Student: The target is a DUF4926 domain-containing protein from Xanthomonadaceae, possibly just one domain of it, and the binder is an antibody Fv.

Target: MSAIRELDVVRVISLEGMRCGLEERYARAPRIGDIAAVVMLLRAPKHADGYLCECVAEDGATCWLATFPRGSIEAVVATP

Starting design: VH: QVQLQQSGTELKKPGASVKISCKATGYNFRMAFIEWIKQRPGHGLEWIGEIFAGDGDTNYNENFKGKATFTANTSSNTVYMQLSSLTSEDSAVYYCARRLGEYPADYWGQGTLVTVSA VL: DIVMTQSQKFMSTSVGDRVSVTCKASQNIGGYYAWYQEKPGQSPKTLIYSYSYLKSGVPDRFTGSASGTDFTLTITNVQSEDLAEYFCQQNNSHPYTFGGGTKLEIK

What is the site like?

Tutor: It spans strands bearing Val39, Met40, Leu42, Leu52 and Glu54, a helix bearing Arg25, and loops that include Arg19 and Arg43 through Gly50. Binder residues are marked HC or LC, for heavy or light chain, and numbered sequentially along each; unmarked residues are the target's. Every structure and change in binding here is a prediction, not a measurement.

Student: The first step combines HC Met31Leu, HC Glu102Asp and LC Gly31Asn. HC Met31 rests on Val39 and Glu54, HC Glu102 forms a salt bridge with Arg19, and LC Gly31 has no lasting contact. What happens?

Tutor: Predicted binding is stronger, so this becomes the working design. HC Leu31 adds Thr62, Leu65 and a backbone hydrogen bond to Tyr26, while HC Asp102 keeps the bridge. Leucine may fit more snugly, but no substitution is isolated.

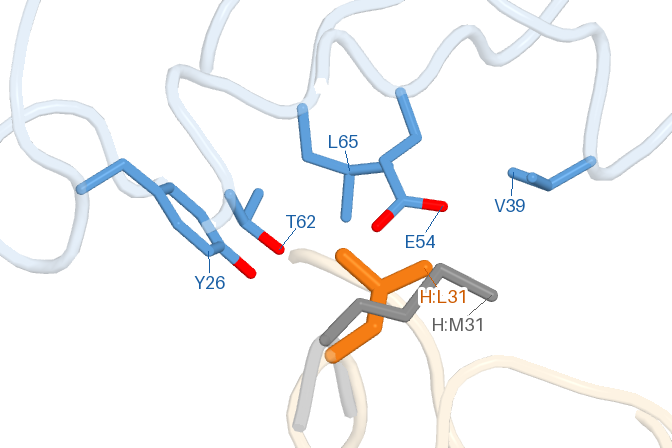
HC Met31Leu near Tyr26, Val39, Glu54 and Leu65, with the old side chain gray, the new orange and target residues blue. Each close-up shows one of several predicted models, with close polar atoms joined by dashes; the description keeps to bonds found in a majority of the models.

Student: What about LC Tyr51Asp with LC Leu54Asn? The tyrosine lies against Arg19, the leucine against Arg43.

Tutor: Predicted binding is weaker. Their backbone hydrogen bonds, to His47 and Arg43, survive, and LC Asn54 meets Pro45. Both original packing contacts disappear, though, which may be the cost.

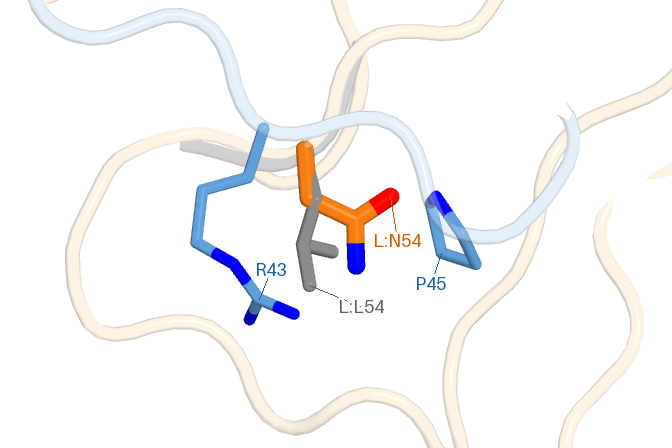
LC Leu54Asn beside Arg43 and Pro45.

Student: And HC Phe33Tyr, HC Phe52Tyr and LC Tyr53Phe? Both phenylalanines touch Arg25, and LC Tyr53 covers Leu42, Ala44, His47 and Gly50.

Tutor: They give much weaker predicted binding. HC Tyr33 hydrogen-bonds to Arg25 but leaves Leu22, HC Tyr52 leaves Tyr26, and LC Phe53 trades Gly50 for Arg43. The added hydroxyls may disturb packing around Arg25, or the removed one may matter.

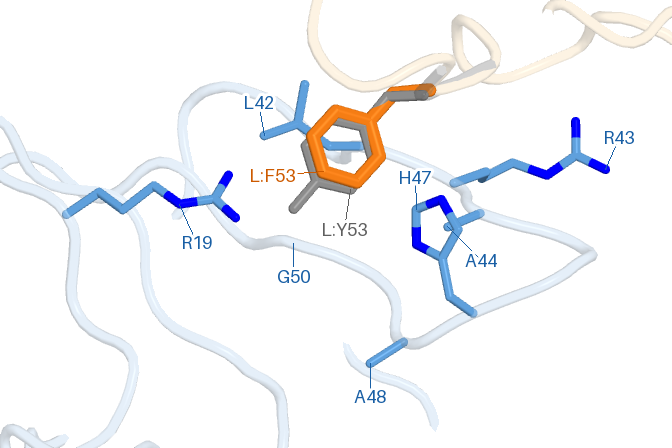
LC Tyr53Phe among Leu42, Arg43, Ala44, His47 and Gly50.

Student: Suppose HC Phe33Tyr comes with HC Tyr103Trp and LC Tyr53Thr. HC Tyr103 hydrogen-bonds to Arg19 and Thr67 while lying on Met40, Leu42 and Leu52.

Tutor: Predicted binding is far weaker, and the binder cannot be placed reliably, so there are no new contacts to read. Plausibly tryptophan misses the hydroxyl's bonds and threonine is too small to replace a ring.

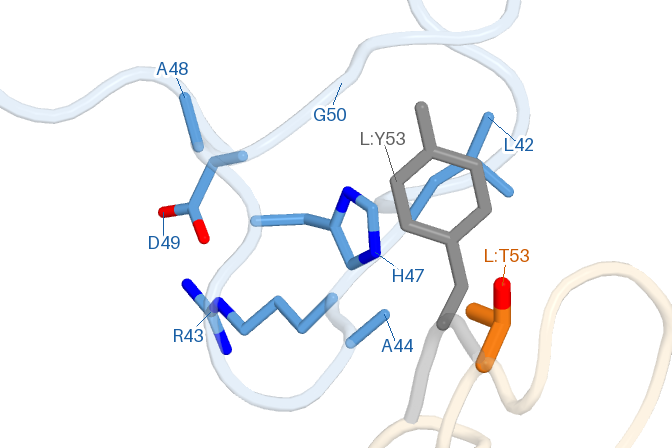
LC Tyr53Thr near Leu42, Ala44 and His47.

Student: HC Pro104Ser and HC Ala105Pro change two CDR-H3 residues without steady target contacts. What follows?

Tutor: Stronger predicted binding, and both join the working design. Neither new residue contacts the target, but HC Leu100 gains Met40 and HC Asp102 gains Gly21, while some other contacts lapse. Moving the proline may shape the loop more favorably.

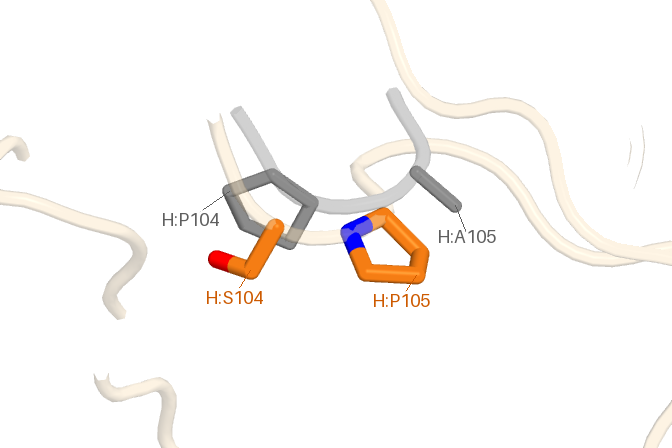
HC Pro104Ser and HC Ala105Pro, with no target residue close enough to draw.

Student: How about LC Ser52Gly and LC Lys55Gln? The serine grazes Ala44 and His47; the lysine has no regular partner.

Tutor: Predicted binding is essentially unchanged, and neither is kept. LC Gly52 only brushes Ala44 and LC Gln55 stays clear, as suits peripheral positions.

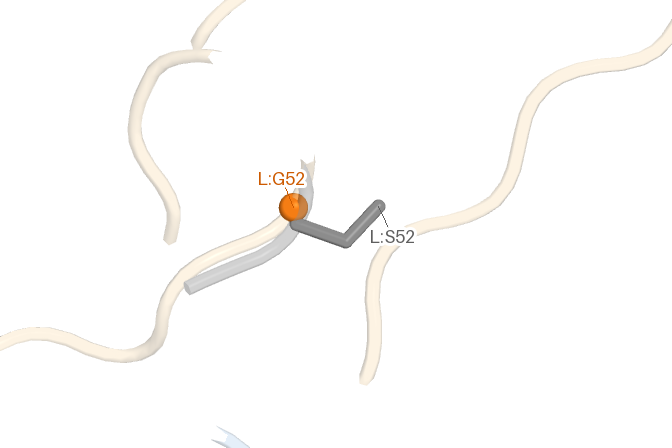
LC Ser52Gly, with no target residue near enough to show.

Student: What if LC Ser52Gly accompanies HC Asp55Phe? That aspartate forms a salt bridge with Arg25.

Tutor: Then predicted binding is weaker. HC Phe55 leans on Arg25 but cannot pair with its charge. Since the glycine was tolerated in the previous pairing, the lost bridge is the likelier cause.

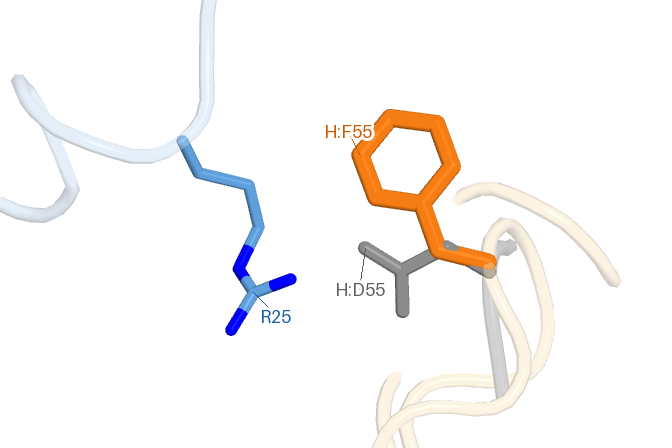
HC Asp55Phe beside Arg25.

Student: Next are HC Leu100Val and LC Tyr51Asp. The leucine sits on Met40 and Leu52, the tyrosine on Arg19.

Tutor: Predicted binding comes out much weaker. Yet HC Val100 adds Val39 and Leu65, and LC Asp51 forms a salt bridge with Arg19, so the contacts explain little. Both steps with LC Asp51 lose ground, suggesting that a charge cannot replace that ring.

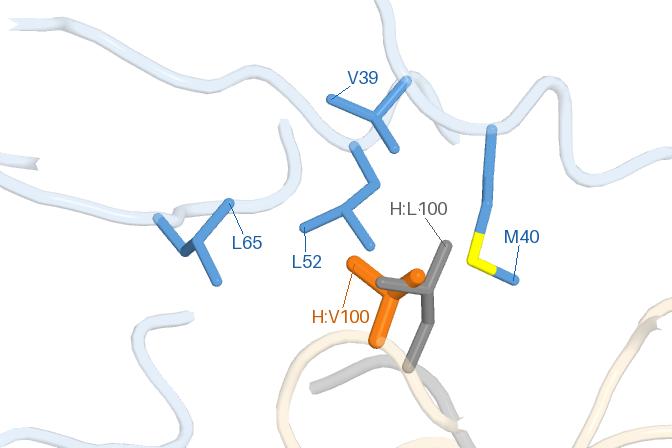
HC Leu100Val among Val39, Met40, Leu52 and Leu65.

Student: What of HC Leu31Val, LC Tyr53Met and LC Leu54Asp? HC Leu31 touches Val39, Glu54 and Leu65; the LC pair lines Leu42, Arg43, Ala44 and His47.

Tutor: Far weaker predicted binding results, with no dependable pose. A shorter side chain, a lost ring and a new charge could each erode nonpolar packing.

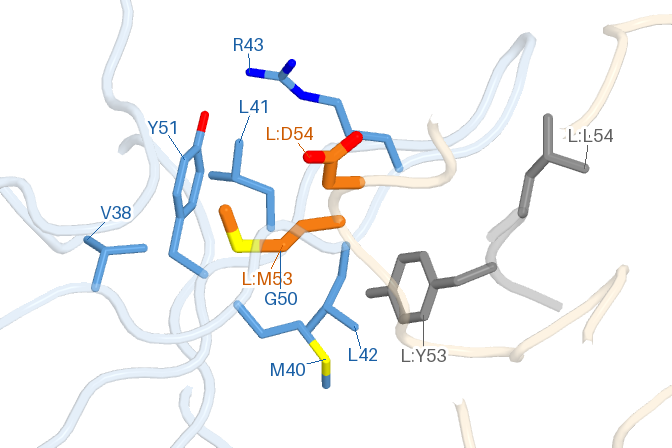
LC Tyr53Met and LC Leu54Asp, laid onto the earlier design's pose near Met40, Leu42 and Arg43.

Student: And going larger, with HC Asp55Glu at Arg25 and HC Leu100Trp over Met40 and Leu52?

Tutor: Predicted binding is much weaker. HC Glu55 keeps the bridge, and HC Trp100 spreads onto Val39 and Leu65, which HC Leu31 loses. The bulky ring may crowd its neighbors, though the longer acid could contribute.

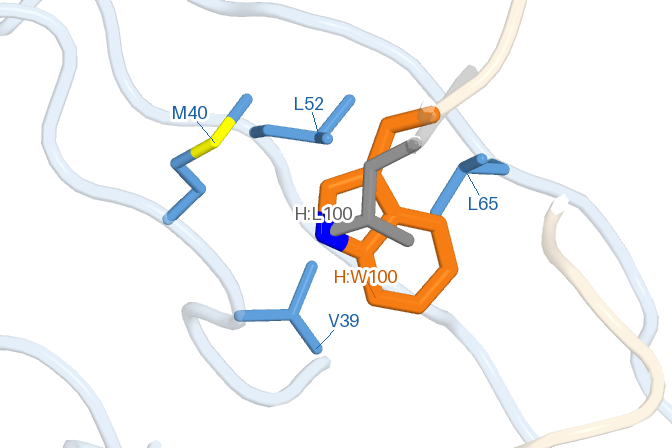
HC Leu100Trp with Val39, Met40, Leu52 and Leu65.

Student: How do HC Arg30Asn and HC Phe52Leu fare? The arginine skims Gly60, and the phenylalanine lies against Arg25.

Tutor: They make predicted binding weaker. HC Asn30 has no steady contact, while HC Leu52 still touches Arg25. A flat ring probably suits arginine's planar charged group better than leucine does, but the two effects are not separated.

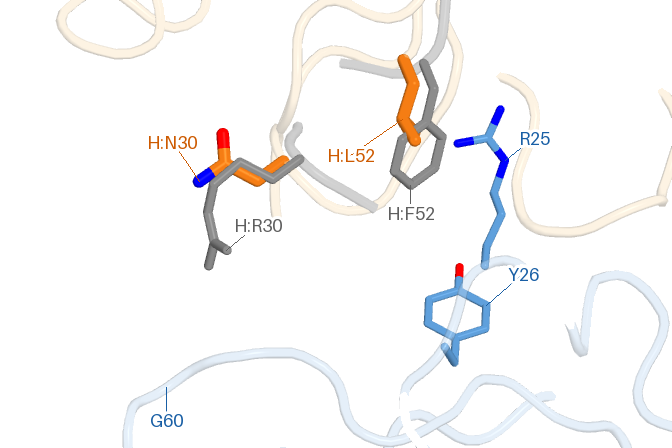
HC Phe52Leu and HC Arg30Asn with Arg25, Tyr26 and Gly60.

Student: Now HC Arg99Lys and LC Lys55Gln, where neither original residue steadily touches the target?

Tutor: Predicted binding is stronger, and the working design takes both. LC Gln55 just grazes Arg43; elsewhere HC Asp102 gains Leu22 and LC Thr63 gains Lys46. HC Lys99 makes no lasting contact, so the benefit seems indirect, and neither substitution is tested alone.

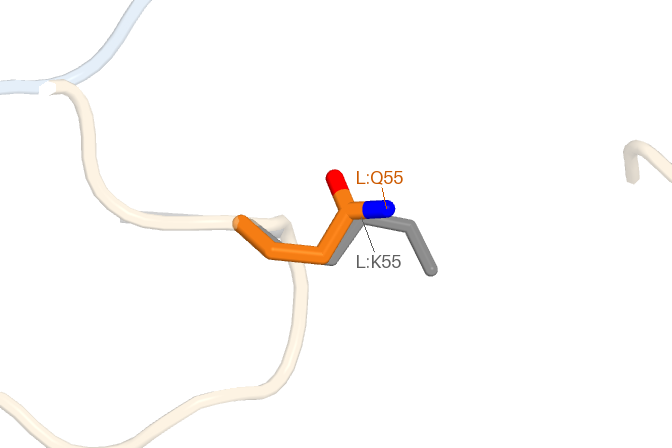
LC Lys55Gln, with no target residue close enough to draw.

Student: What do HC Asp55Tyr and HC Leu100Met do? The old residues still meet Arg25 and the Met40–Leu52 patch, respectively.

Tutor: They leave predicted binding weaker. HC Met100 keeps both partners, but HC Tyr55 hardly reaches Arg25, and HC Asp102 loses its bridge to Arg19. Lost charge pairing is a likely reason.

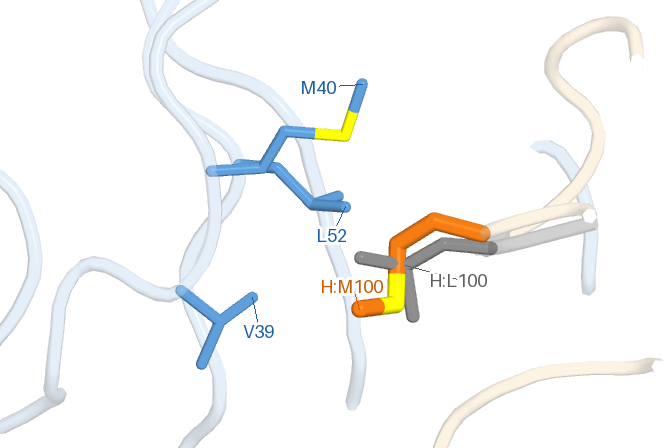
HC Leu100Met near Val39, Met40 and Leu52.

Student: Consider HC Leu31Val, HC Gly101Trp and LC Leu54Trp. HC Leu31 touches Val39 and Glu54, HC Gly101 brushes Leu22 and Leu65, and LC Leu54 meets Arg43 and Pro45.

Tutor: Predicted binding is far weaker, and no trustworthy complex emerges. There may be no room for tryptophan in place of glycine, although any of the three could be responsible.

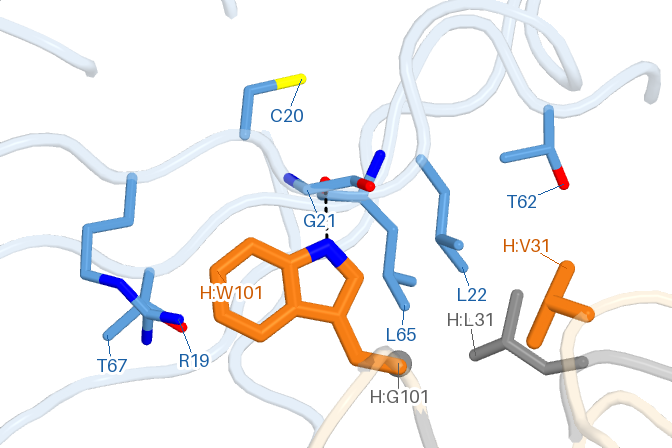
HC Gly101Trp and HC Leu31Val near Arg19, Leu22 and Leu65.

Student: And HC Leu31Val with LC Tyr53Leu? That tyrosine spans Leu42, Arg43, Ala44, His47 and Gly50.

Tutor: Again predicted binding is far weaker and the pose uncertain. That holds for every variant with HC Val31 or without a ring at LC position 53, so both are suspect.

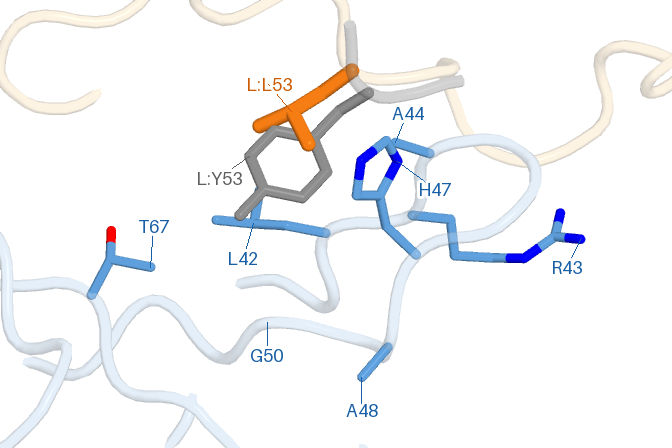
LC Tyr53Leu near Leu42, Arg43, Ala44 and His47.

Student: What about HC Asn28Asp and LC Tyr49Asp? The asparagine lightly touches Glu54, and the framework tyrosine rests on Leu42.

Tutor: Much weaker predicted binding follows. HC Asp28 puts a negative charge beside Glu54, and LC Asp49 loses Leu42. Repulsion and lost hydrophobic cover probably both count.

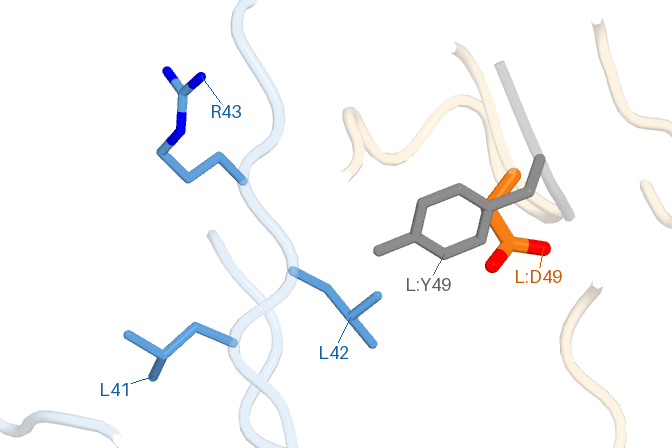
LC Tyr49Asp beside Leu41, Leu42 and Arg43.

Student: Suppose LC Tyr49Asp joins HC Phe52Pro and LC Tyr51Phe, whose original rings lie on Arg25 and Arg19.

Tutor: Predicted binding is far weaker. LC Phe51 keeps its contacts, but LC Asp49 has none, HC Pro52 scarcely reaches Arg25, and HC Asp55 and HC Asp57 lose their bridges to it. Proline may distort CDR-H2.

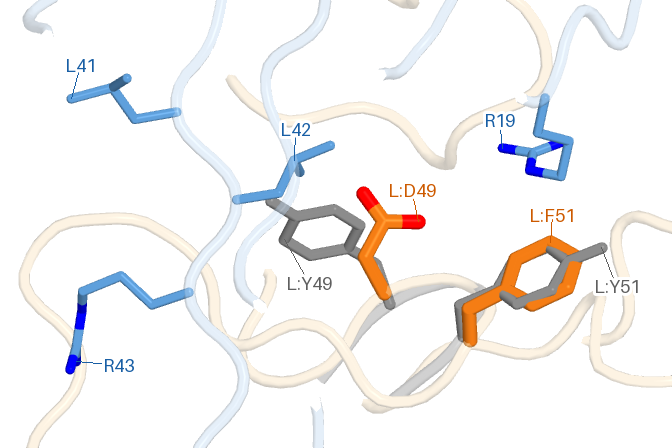
LC Tyr51Phe and LC Tyr49Asp with Arg19, Leu42 and Arg43.

Student: How about LC Tyr32Asn, LC Leu54Gln and LC His94Arg? The tyrosine hydrogen-bonds to Arg19, the leucine meets Arg43 and Pro45, and the histidine has no steady partner.

Tutor: Predicted binding stays about level, so the working design stands. LC Asn32 loses Arg19, but LC Tyr51 gains a hydrogen bond to it, perhaps compensating. LC Gln54 retains the backbone bond with Arg43, and LC Arg94 stays unengaged.

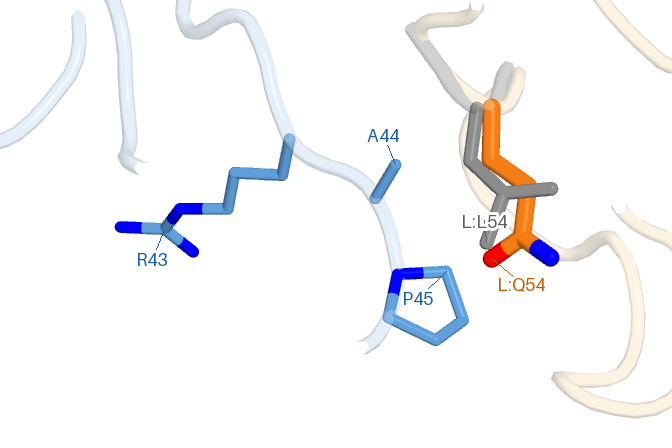
LC Leu54Gln beside Arg43, Ala44 and Pro45.

Student: Which design is best overall?

Tutor: The one carrying HC Met31Leu, HC Arg99Lys, HC Glu102Asp, HC Pro104Ser, HC Ala105Pro, LC Gly31Asn and LC Lys55Gln. Its predicted binding is much stronger than the starting design's, and its interface is confidently modelled.

Final design: VH: QVQLQQSGTELKKPGASVKISCKATGYNFRLAFIEWIKQRPGHGLEWIGEIFAGDGDTNYNENFKGKATFTANTSSNTVYMQLSSLTSEDSAVYYCARKLGDYSPDYWGQGTLVTVSA VL: DIVMTQSQKFMSTSVGDRVSVTCKASQNIGNYYAWYQEKPGQSPKTLIYSYSYLQSGVPDRFTGSASGTDFTLTITNVQSEDLAEYFCQQNNSHPYTFGGGTKLEIK

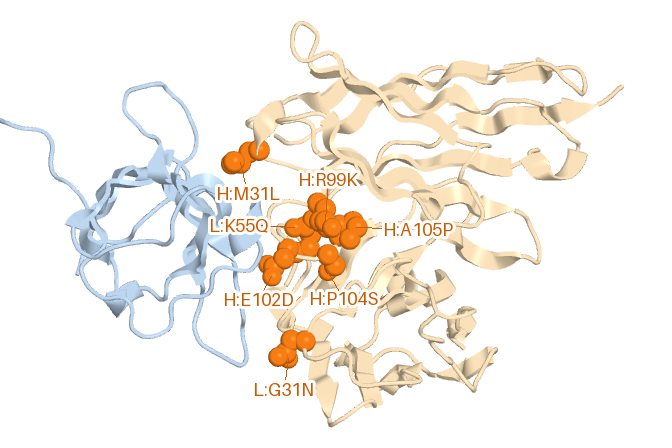
The final complex, with the target pale blue, the binder pale orange and side chains that differ from the start as orange spheres.

Student: So what does this target want from a binder?

Tutor: The predictions favor surrounding two target arginines with rings and acids. Arg25 takes HC Phe33, HC Phe52, HC Asp55 and HC Asp57, while Arg19 takes HC Asp102, HC Tyr103 and LC Tyr51. On the hydrophobic strands they favor leucines at HC positions 31 and 100, with HC Tyr103 and LC Tyr49 covering Leu42. The adjoining loop suits a tyrosine at LC position 53, and LC position 54 supplies a backbone hydrogen bond to Arg43 that glutamine also preserves.

They disfavor removing the acid at HC position 55, replacing interface rings with smaller side chains, putting valine or tryptophan at HC position 100, and placing acids beside Glu54 or Leu42. The predicted gains come with conservative substitutions and changes beside the contacting residues. Because every step combines substitutions, these preferences remain inferences.